# Substitutions in a minibinder against an Achromobacter HPt domain-containing protein

The target was an HPt domain-containing protein from Achromobacter.

Target sequence: MEVLRRELLAKVGNDPDIAAELARSLDQNHREDVDDLLLAIKQERWAEVKRYAHRILNTAQLLGCGALVELCLRVEGLLAEDGGQARAKLLEDYVPVVQNLSAILERVRRTF

Starting binder sequence: SKLTIAEIVLISKELNRKGKIAKAVTVLVINLAEKFGTIDVEEVKKAIEKYKGESTKKEFIDEMVEYLKKYDDPFLLQAVAILKKLKRE

Modelled complex:
């Protein structure tokens, strides 16, 4: 938690009021992206799934979460290939991780 | 950009305090884009000129936030948070 809090501060020049605003925006944007991702998956709108997965990658990159970035990059690659078994495995592993990120962002937001 | 993020924020806040909001936004967005993004600098400058002449400070910042949303780049969230701080000041 302290590492992520420091990362957000650095992204806005160590201004705590700006970092609090960034944390609130990340929390809200990510929750919306996850909701939209899940709806797109349910509706089998794979272009939209790719778009929301890319937005989640951007959030991971902003946070500096290397392991999450690597997962997100693998997800984008698999979404470009095949929809069958690869997609099922992808969503089984990916969705819980991105939902857990919502909890992490909420906790980081509260540190401001 | 050779400026640190802290320097970019400080310069933008000082320009904003002096009432030079278009310059503040220019420094912020252009220098962040040079660090992180693939944003077309000349297109952003045109947007700044378009919006500054027709808007209050709050309207100008709101329009710039909406304009920047067309870019899907991690810097966007940083820029928006800083712009919202400038808007309040």
């Amino acid at each position: 938690m302290e590492v992520l809090r420091r990362e957000l501060l650095a992204k806005v020049g160590n201004d705590p009021d700006i970092a609090a605003e960034l944390a609130r925006s990340l929390d809200q944007n990510h929750r919306e992206d996850v909701d939209d991702l899940l709806l797109a998956i349910k509706q089998e709108r794979w272009a939209e799934v790719k778009r929301y997965a890319h937005r989640i990658l951007n959030t991971a990159q902003l946070l500096g979460c290397g392991a999450l970035v690597e997962l997100c990059l693998r997800v984008e690659g698999l979404l470009a290939e095949d929809g069958g078994q690869a997609r099922a495995k992808l969503l089984e592993d990916y969705v819980p991780v991105v939902q857990n990120l919502s909890a992490i962002l909420e906790r980081v937001r509260r540190t401001f | 950009s050779k400026l640190t993020i802290a320097e970019i924020v400080l310069i933008s806040k000082e320009l904003n305090r002096k009432g030079k909001i278009a310059k503040a936004v220019t420094v912020l967005v252009i220098n962040l884009a040079e660090k992180f993004g693939t944003i077309d600098v000349e297109e952003v400058k045109k947007a700044i000129e378009k919006y500054k002449g027709e808007s209050t400070k709050k309207e100008f910042i709101d329009e710039m936030v909406e304009y920047l949303k067309k870019y899907d780049d991690p810097f966007l969230l940083q820029a928006v948070a800083i712009l919202k701080k400038l808007k309040r000041e």

All structures and binding effects described here were computed, and only experiments could confirm them.

## Trial 1

The starting binder, serving as the parent, received isoleucine in place of Val65, lysine in place of Asp72 and isoleucine in place of Ala81, which was predicted to diminish binding. Val65 had made no lasting target contact, the loop backbone at Asp72 had hydrogen-bonded to target Asn58, and Ala81 in helix 5 had rested against target Glu21 and Leu22. Isoleucine may have crowded that spot, but the variant could not be placed reliably.

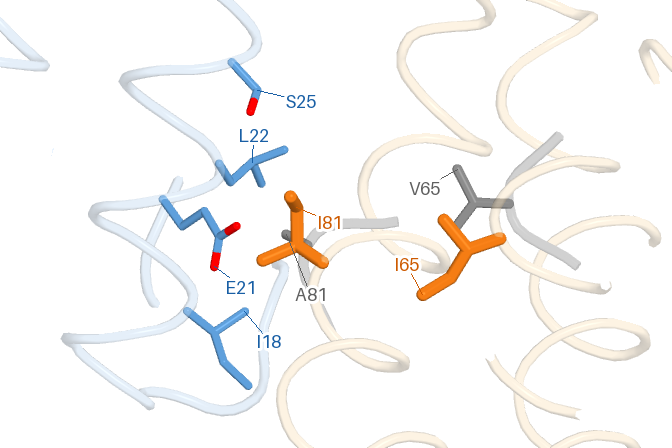
Isoleucine in place of Ala81 and of Val65, with old side chains gray, new ones orange, and target Ile18, Glu21, Leu22 and Ser25 blue. These views use one predicted model apiece and draw its polar contacts as dashes; a bond that most other predictions lack is treated as absent in the text.

## Trial 2

Leucine in place of Ile5 and alanine in place of Phe36 were expected to hurt binding badly. Ile5, in helix 1, had leaned on target Lys11 and Val12, while Phe36, in helix 2, had no regular partner on the target. No dependable model of the complex emerged to explain the loss.

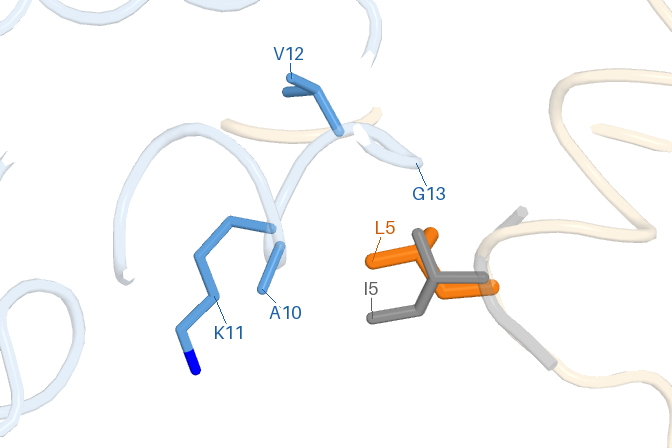
Leucine in place of Ile5, overlaid on the parent's pose beside target Lys11 and Val12.

## Trial 3

Isoleucine in place of Met64, lysine in place of Asp72 and isoleucine in place of Ala81 were predicted to diminish binding. Met64, in helix 4, had not engaged the target, and the variant's placement was uncertain. The resemblance to trial 1 cast suspicion on the shared substitutions at 72 and 81, without separating them.

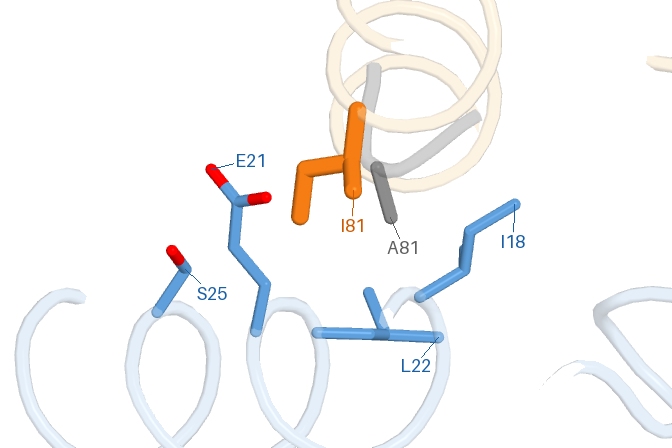
Isoleucine in place of Ala81, with target Ile18, Glu21, Leu22 and Ser25.

## Trial 4

With leucine in place of Asp73 and valine in place of both Leu77 and Ala81, predicted binding diminished sharply. Asp73 had only grazed target Asn58, but Leu77 had reached target Leu26 and Leu62. Valine is shorter than leucine and less suited to a helix than either residue it replaced, so helix 5 may have fitted poorly, though no trustworthy structure showed this.

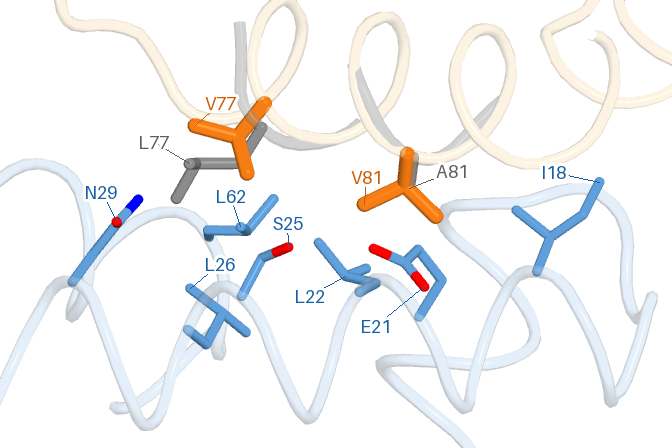
Valine in place of Leu77 and of Ala81, overlaid on the parent's pose with target Glu21, Leu22, Leu26 and Leu62.

## Trial 5

Leucine in place of Ile5, alanine in place of Phe36 and valine in place of Ile82 were predicted to boost binding greatly, and this variant became the parent. Leu5 kept target Lys11, while binder Val9 took up target Val12. The Ala36 backbone hydrogen-bonded to target His54 and Asn58. Binder Asp73 also bonded to that asparagine and Pro74 met target Arg55, although Leu77 left target Leu26.

Only Val82 distinguished this variant from trial 2, so it made the difference in this background. It touched target Ile18 just as isoleucine had; perhaps its smaller size let the binder settle more favorably.

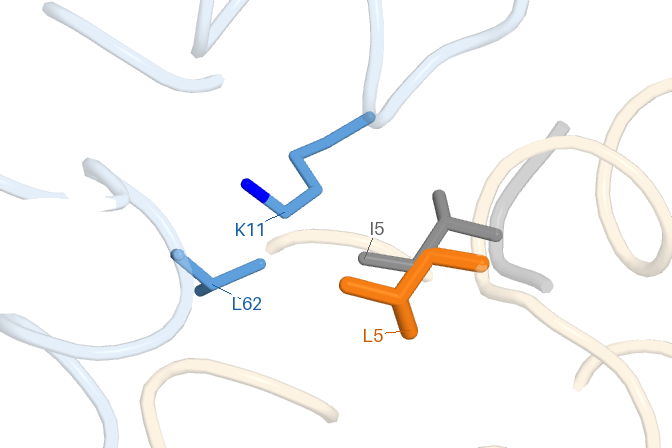
Leucine in place of Ile5 near target Lys11 and Leu62, with the earlier binder overlaid on the new pose.

## Trial 6

Arginine in place of Asp72, valine in place of Phe75 and arginine in place of Leu77 were expected to hurt considerably. Arginine at 72 might have eased repulsion from target Glu32. However, Phe75 had covered target Asn58, Gln61 and Leu62, and Leu77 had lain against target Ser25 and Asn29. Disturbed packing was a plausible cause, though the binding geometry remained unresolved.

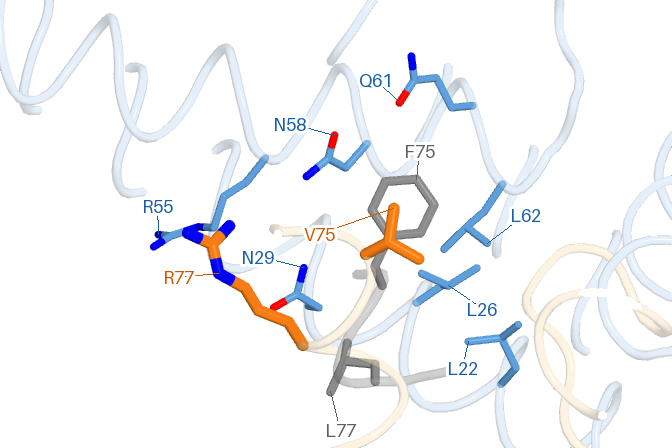
Valine in place of Phe75 and arginine in place of Leu77, overlaid on the parent's pose with target Asn29, Asn58, Gln61 and Leu62.

## Trial 7

Valine in place of Leu10 and serine in place of Gly37 were predicted to diminish binding substantially. The shorter Val10 no longer reached target Gly13, while Ser37 turned a glancing contact with target His54 into a hydrogen bond. Lost helix 1 packing, or the loss of glycine's flexibility in the loop, may have outweighed that bond.

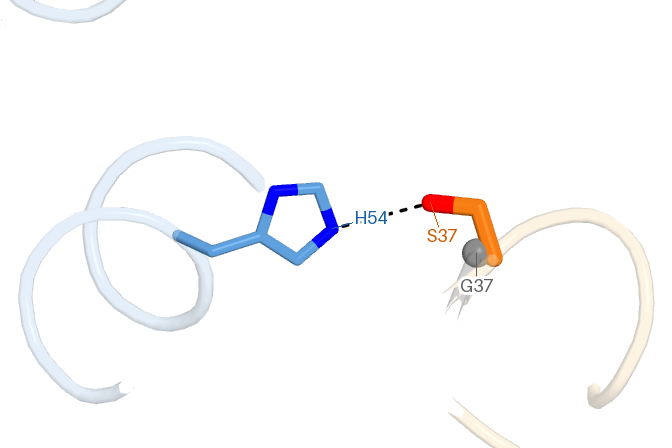
Serine in place of Gly37, beside target His54.

## Trial 8

Isoleucine in place of Leu5, asparagine in place of Asp72 and glutamine in place of Leu77 were expected to hurt a great deal. Ile5 added contact with target Leu62, and Asn72 met target Arg55 while removing a negative charge near target Glu32. Gln77, however, only brushed target Leu22, Ser25 and Asn29, suggesting that a polar side chain filled leucine's space poorly.

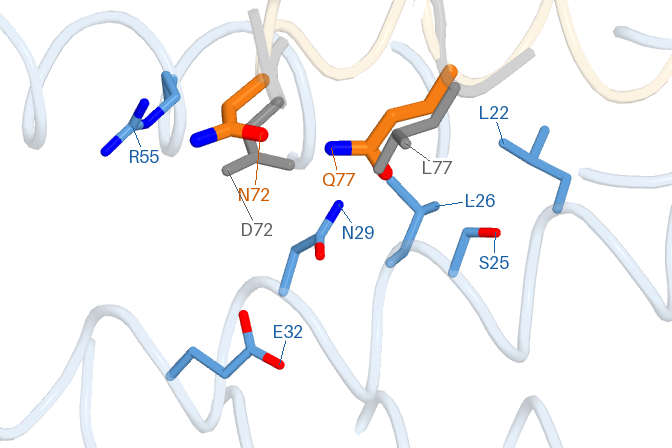
Glutamine in place of Leu77 and asparagine in place of Asp72, with target Ser25, Asn29, Glu32 and Arg55.

## Trial 9

Valine in place of Ala36, glutamate in place of Gln78 and aspartate in place of Lys84 diminished predicted binding steeply. Gln78 had hydrogen-bonded to the backbone of target Lys11, and Lys84 had formed a salt bridge with target Glu21. The variant had no reliable placement, but glutamate lacks glutamine's side-chain hydrogen-bond donor, and aspartate at 84 would set acid against acid.

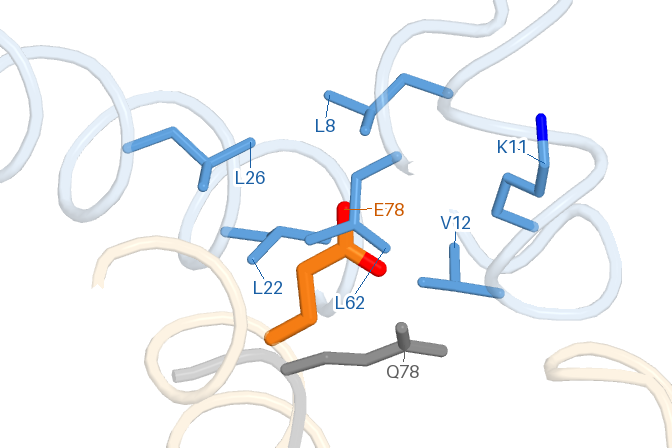
Glutamate in place of Gln78, overlaid on the parent's pose with target Lys11, Val12 and Leu22.

## Trial 10

Isoleucine in place of Leu5 and leucine in place of Gln78 were expected to help, and both were carried into the next parent. Leu78 gave up the hydrogen bond to target Lys11 and contact with target Val12 but stayed on target Leu22. Ile5 reached target Leu62, and binder Leu77 regained target Leu26. The added hydrophobic contact may have repaid the lost bond, though neither substitution was tested alone.

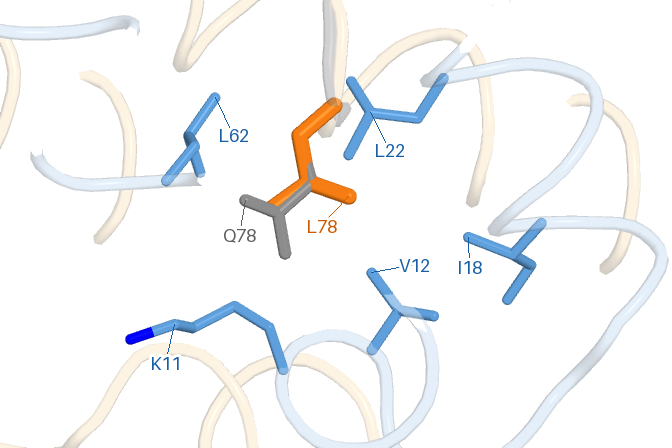
Leucine in place of Gln78, among target Lys11, Val12, Ile18, Leu22 and Leu62.

## Trial 11

Tyrosine in place of Ile5 and valine in place of Leu78 were predicted to diminish binding severely. Tyr5 lost hold of target Lys11 and Leu62, whereas Val78 touched target Leu22 and Leu62. Farther away, the binder's Ala36 backbone let go of target His54 and Asn58. A new salt bridge from binder Asp72 to target Arg55 apparently could not compensate.

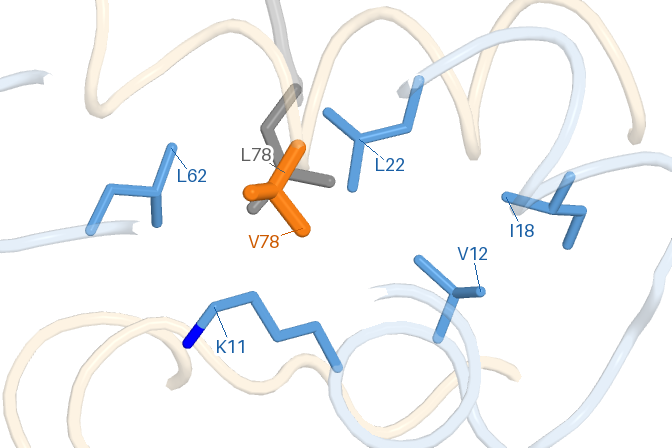
Valine in place of Leu78, with target Val12, Leu22 and Leu62.

## Trial 12

Serine in place of Ala6, glutamate in place of Leu10 and isoleucine in place of Ala36 were expected to hurt markedly. Ala6 had shared a backbone hydrogen bond with target Lys11, Leu10 had covered target Gly13, and Ala36 had bonded to target His54 and Asn58. None of the replacements stayed in contact. Backbone bonds require a close approach, which larger side chains may have prevented.

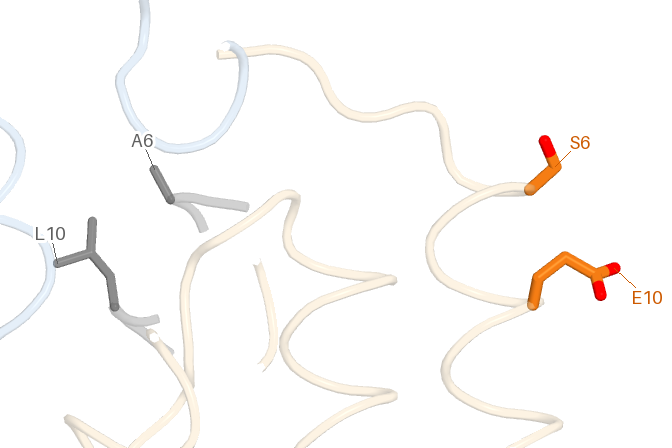
Serine in place of Ala6 and glutamate in place of Leu10, with the parent overlaid on the new pose and no target residue near enough to draw.

## Trial 13

With histidine in place of both Asp72 and Asp73, and glutamate in place of Val82, predicted binding diminished greatly. The binder shifted: His72 bonded to target Glu21 instead of Asn29, His73 lost the bond to target Asn58, and Glu82 left target Ile18. Helix 1 also shed contacts with target Lys11 and Val12. Putting a charge against hydrophobic target Ile18 may have contributed to the move.

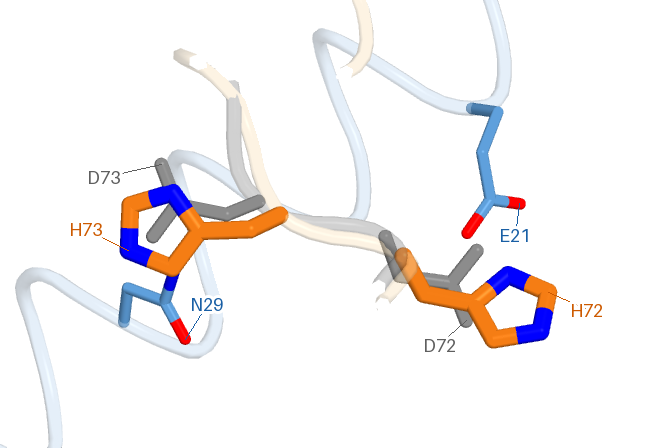
Histidine in place of Asp72 and of Asp73 near target Glu21 and Asn29, with the parent overlaid on the new pose.

## Trial 14

Glutamate in place of Ala36 and proline in place of Val82 were expected to hurt severely. Modelling gave no convincing complex, leaving only chemical inference. Proline lacks the backbone hydrogen that a helix uses and could have distorted helix 5 beside target Ile18, while glutamate could have obstructed the approach to target His54 and Asn58.

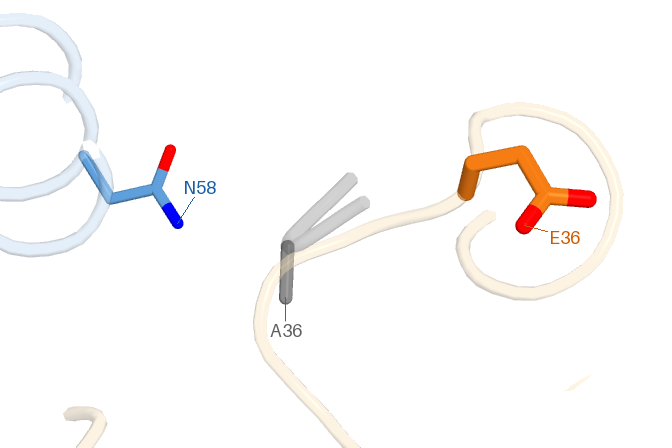
Glutamate in place of Ala36, overlaid on the parent's pose beside target Asn58.

## Trial 15

Leucine in place of Asp72 and tyrosine in place of Ala81 were predicted to diminish binding sharply. The backbone bond at 72 moved from target Asn29 to Arg55. Tyr81 spread over target Ile18, Glu21 and Leu22 and hydrogen-bonded to target Ser25. Yet helix 1 lost its backbone bond to target Lys11, its contact with target Gly13 and its salt bridge to target Asp15, as though the ring had wedged it away.

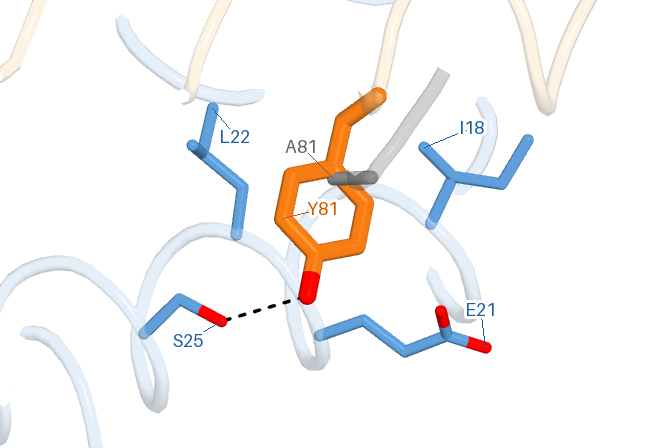
Tyrosine in place of Ala81, with target Ile18, Glu21, Leu22 and Ser25.

## Trial 16

Glutamate in place of Ala6, threonine in place of Gly37 and isoleucine in place of Leu78 were expected to hurt substantially. Ile78 added target Leu62, but Glu6 lost the backbone bond to target Lys11. Thr37 merely skimmed target His54, and neighboring Ala36 lost its bonds to target His54 and Asn58. Those backbone contacts probably mattered more than the extra packing.

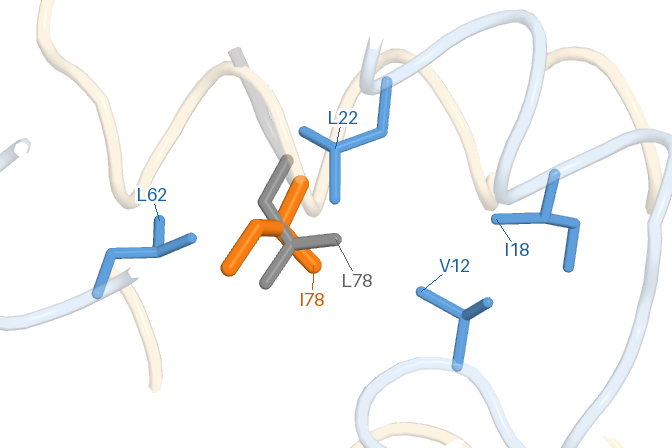
Isoleucine in place of Leu78, with target Val12, Ile18, Leu22 and Leu62.

## Trial 17

Leucine in place of Asp72, glycine in place of Phe75 and glutamate in place of Ala81 greatly diminished predicted binding. How this variant would sit was unclear. Glycine removed the ring that had covered target Asn58 and Leu62 and may have loosened helix 5, while Glu81 would have faced the like charge of target Glu21.

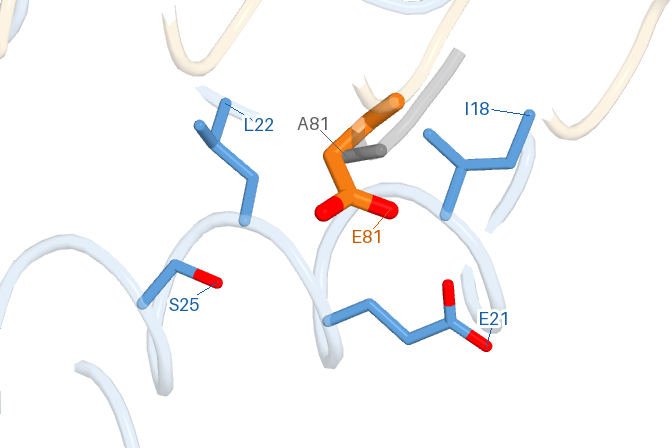
Glutamate in place of Ala81, with target Ile18, Glu21, Leu22 and Ser25.

## Trial 18

Aspartate in place of Ile5, lysine in place of Asp72 and glutamine in place of Leu78 were predicted to boost binding, giving a new parent. Lys72 kept the backbone bond to target Asn29, formed a salt bridge with target Glu32 and lay against target Arg55 despite their shared charge. Asp5 stayed on target Lys11, whose backbone regained its bond to binder Gln78 while losing that to binder Ala6.

The new polar pairings plausibly supplied the gain together. Lys72 had also appeared in trials 1 and 3, so those losses may have reflected Ile81 or the different parent.

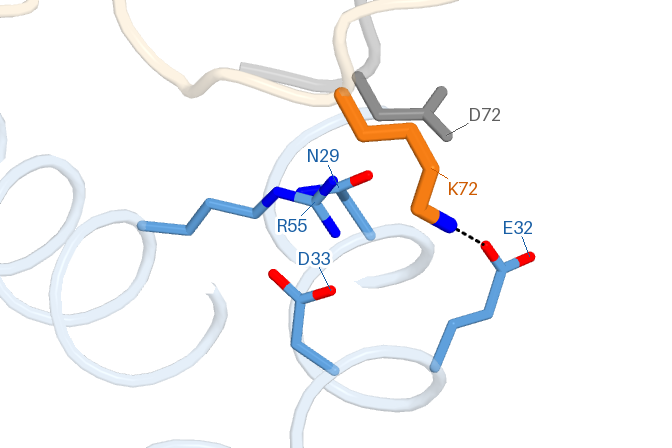
Lysine in place of Asp72, with target Asn29, Glu32, Asp33 and Arg55.

## Trial 19

Tyrosine in place of Val9 and phenylalanine in place of Lys84 were expected to hurt badly, so the parent was retained. Val9 had nestled against target Val12, where tyrosine may have been too large, and phenylalanine could not reproduce the salt bridge to target Glu21. No credible bound arrangement was available to check either explanation.

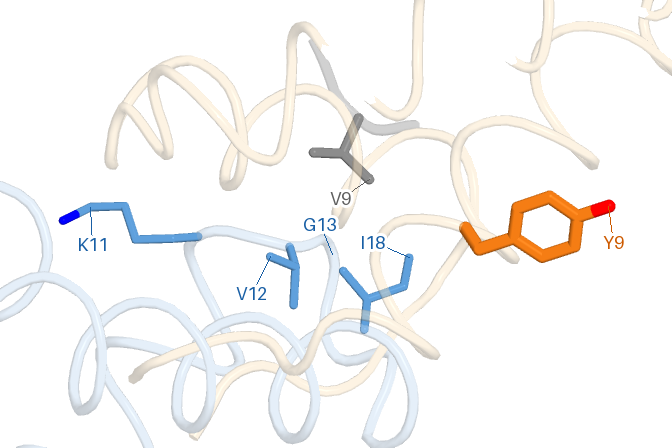
Tyrosine in place of Val9, overlaid on the parent's pose with target Lys11, Val12, Gly13 and Ile18.

## What the predictions favored

The best design came from trial 18 and was predicted to bind far better than the start. It carried aspartate in place of Ile5, alanine in place of Phe36, lysine in place of Asp72 and valine in place of Ile82.

Final binder sequence: SKLTDAEIVLISKELNRKGKIAKAVTVLVINLAEKAGTIDVEEVKKAIEKYKGESTKKEFIDEMVEYLKKYKDPFLLQAVAVLKKLKRE

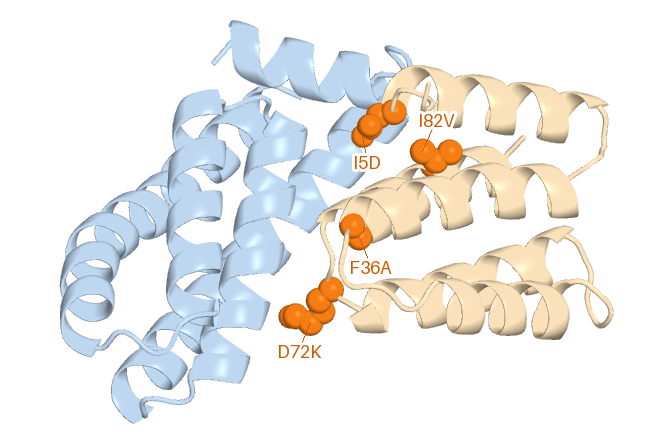
The whole final complex, with the target pale blue, the binder pale orange and side chains that differ from the start as orange spheres.

Because substitutions came in groups, most individual preferences were inferred. The predictions favored a closely fitted, largely nonpolar face on helix 5: Pro74 and Phe75 around target Asn58, Leu77 against target Ser25 and Asn29, small Ala81 against target Glu21 and Leu22, and Val82 on target Ile18. Position 78 accepted glutamine or leucine beside target Leu22.

Around that face, they favored lysines opposite acids, with binder Lys13 and Lys85 at target Asp15, Lys85 also at target Asp17, Lys84 at target Glu21 and Lys72 at target Glu32. Small binder Ala36 and Gly37 suited the approach to target His54, and Asp73 supplied a hydrogen bond to target Asn58. In helix 1, Val9 and Leu10 covered target Val12 and Gly13, while position 5 tolerated isoleucine, leucine or aspartate.

The predictions disfavored variants with added bulk at binder positions 6, 9, 36 or 81, smaller side chains at 75, shorter or polar ones at 77, acids at 78, 81, 82 or 84, or proline at 82. Extra local contact generally did not pay when it cost the binder its hold through helix 1 or Ala36.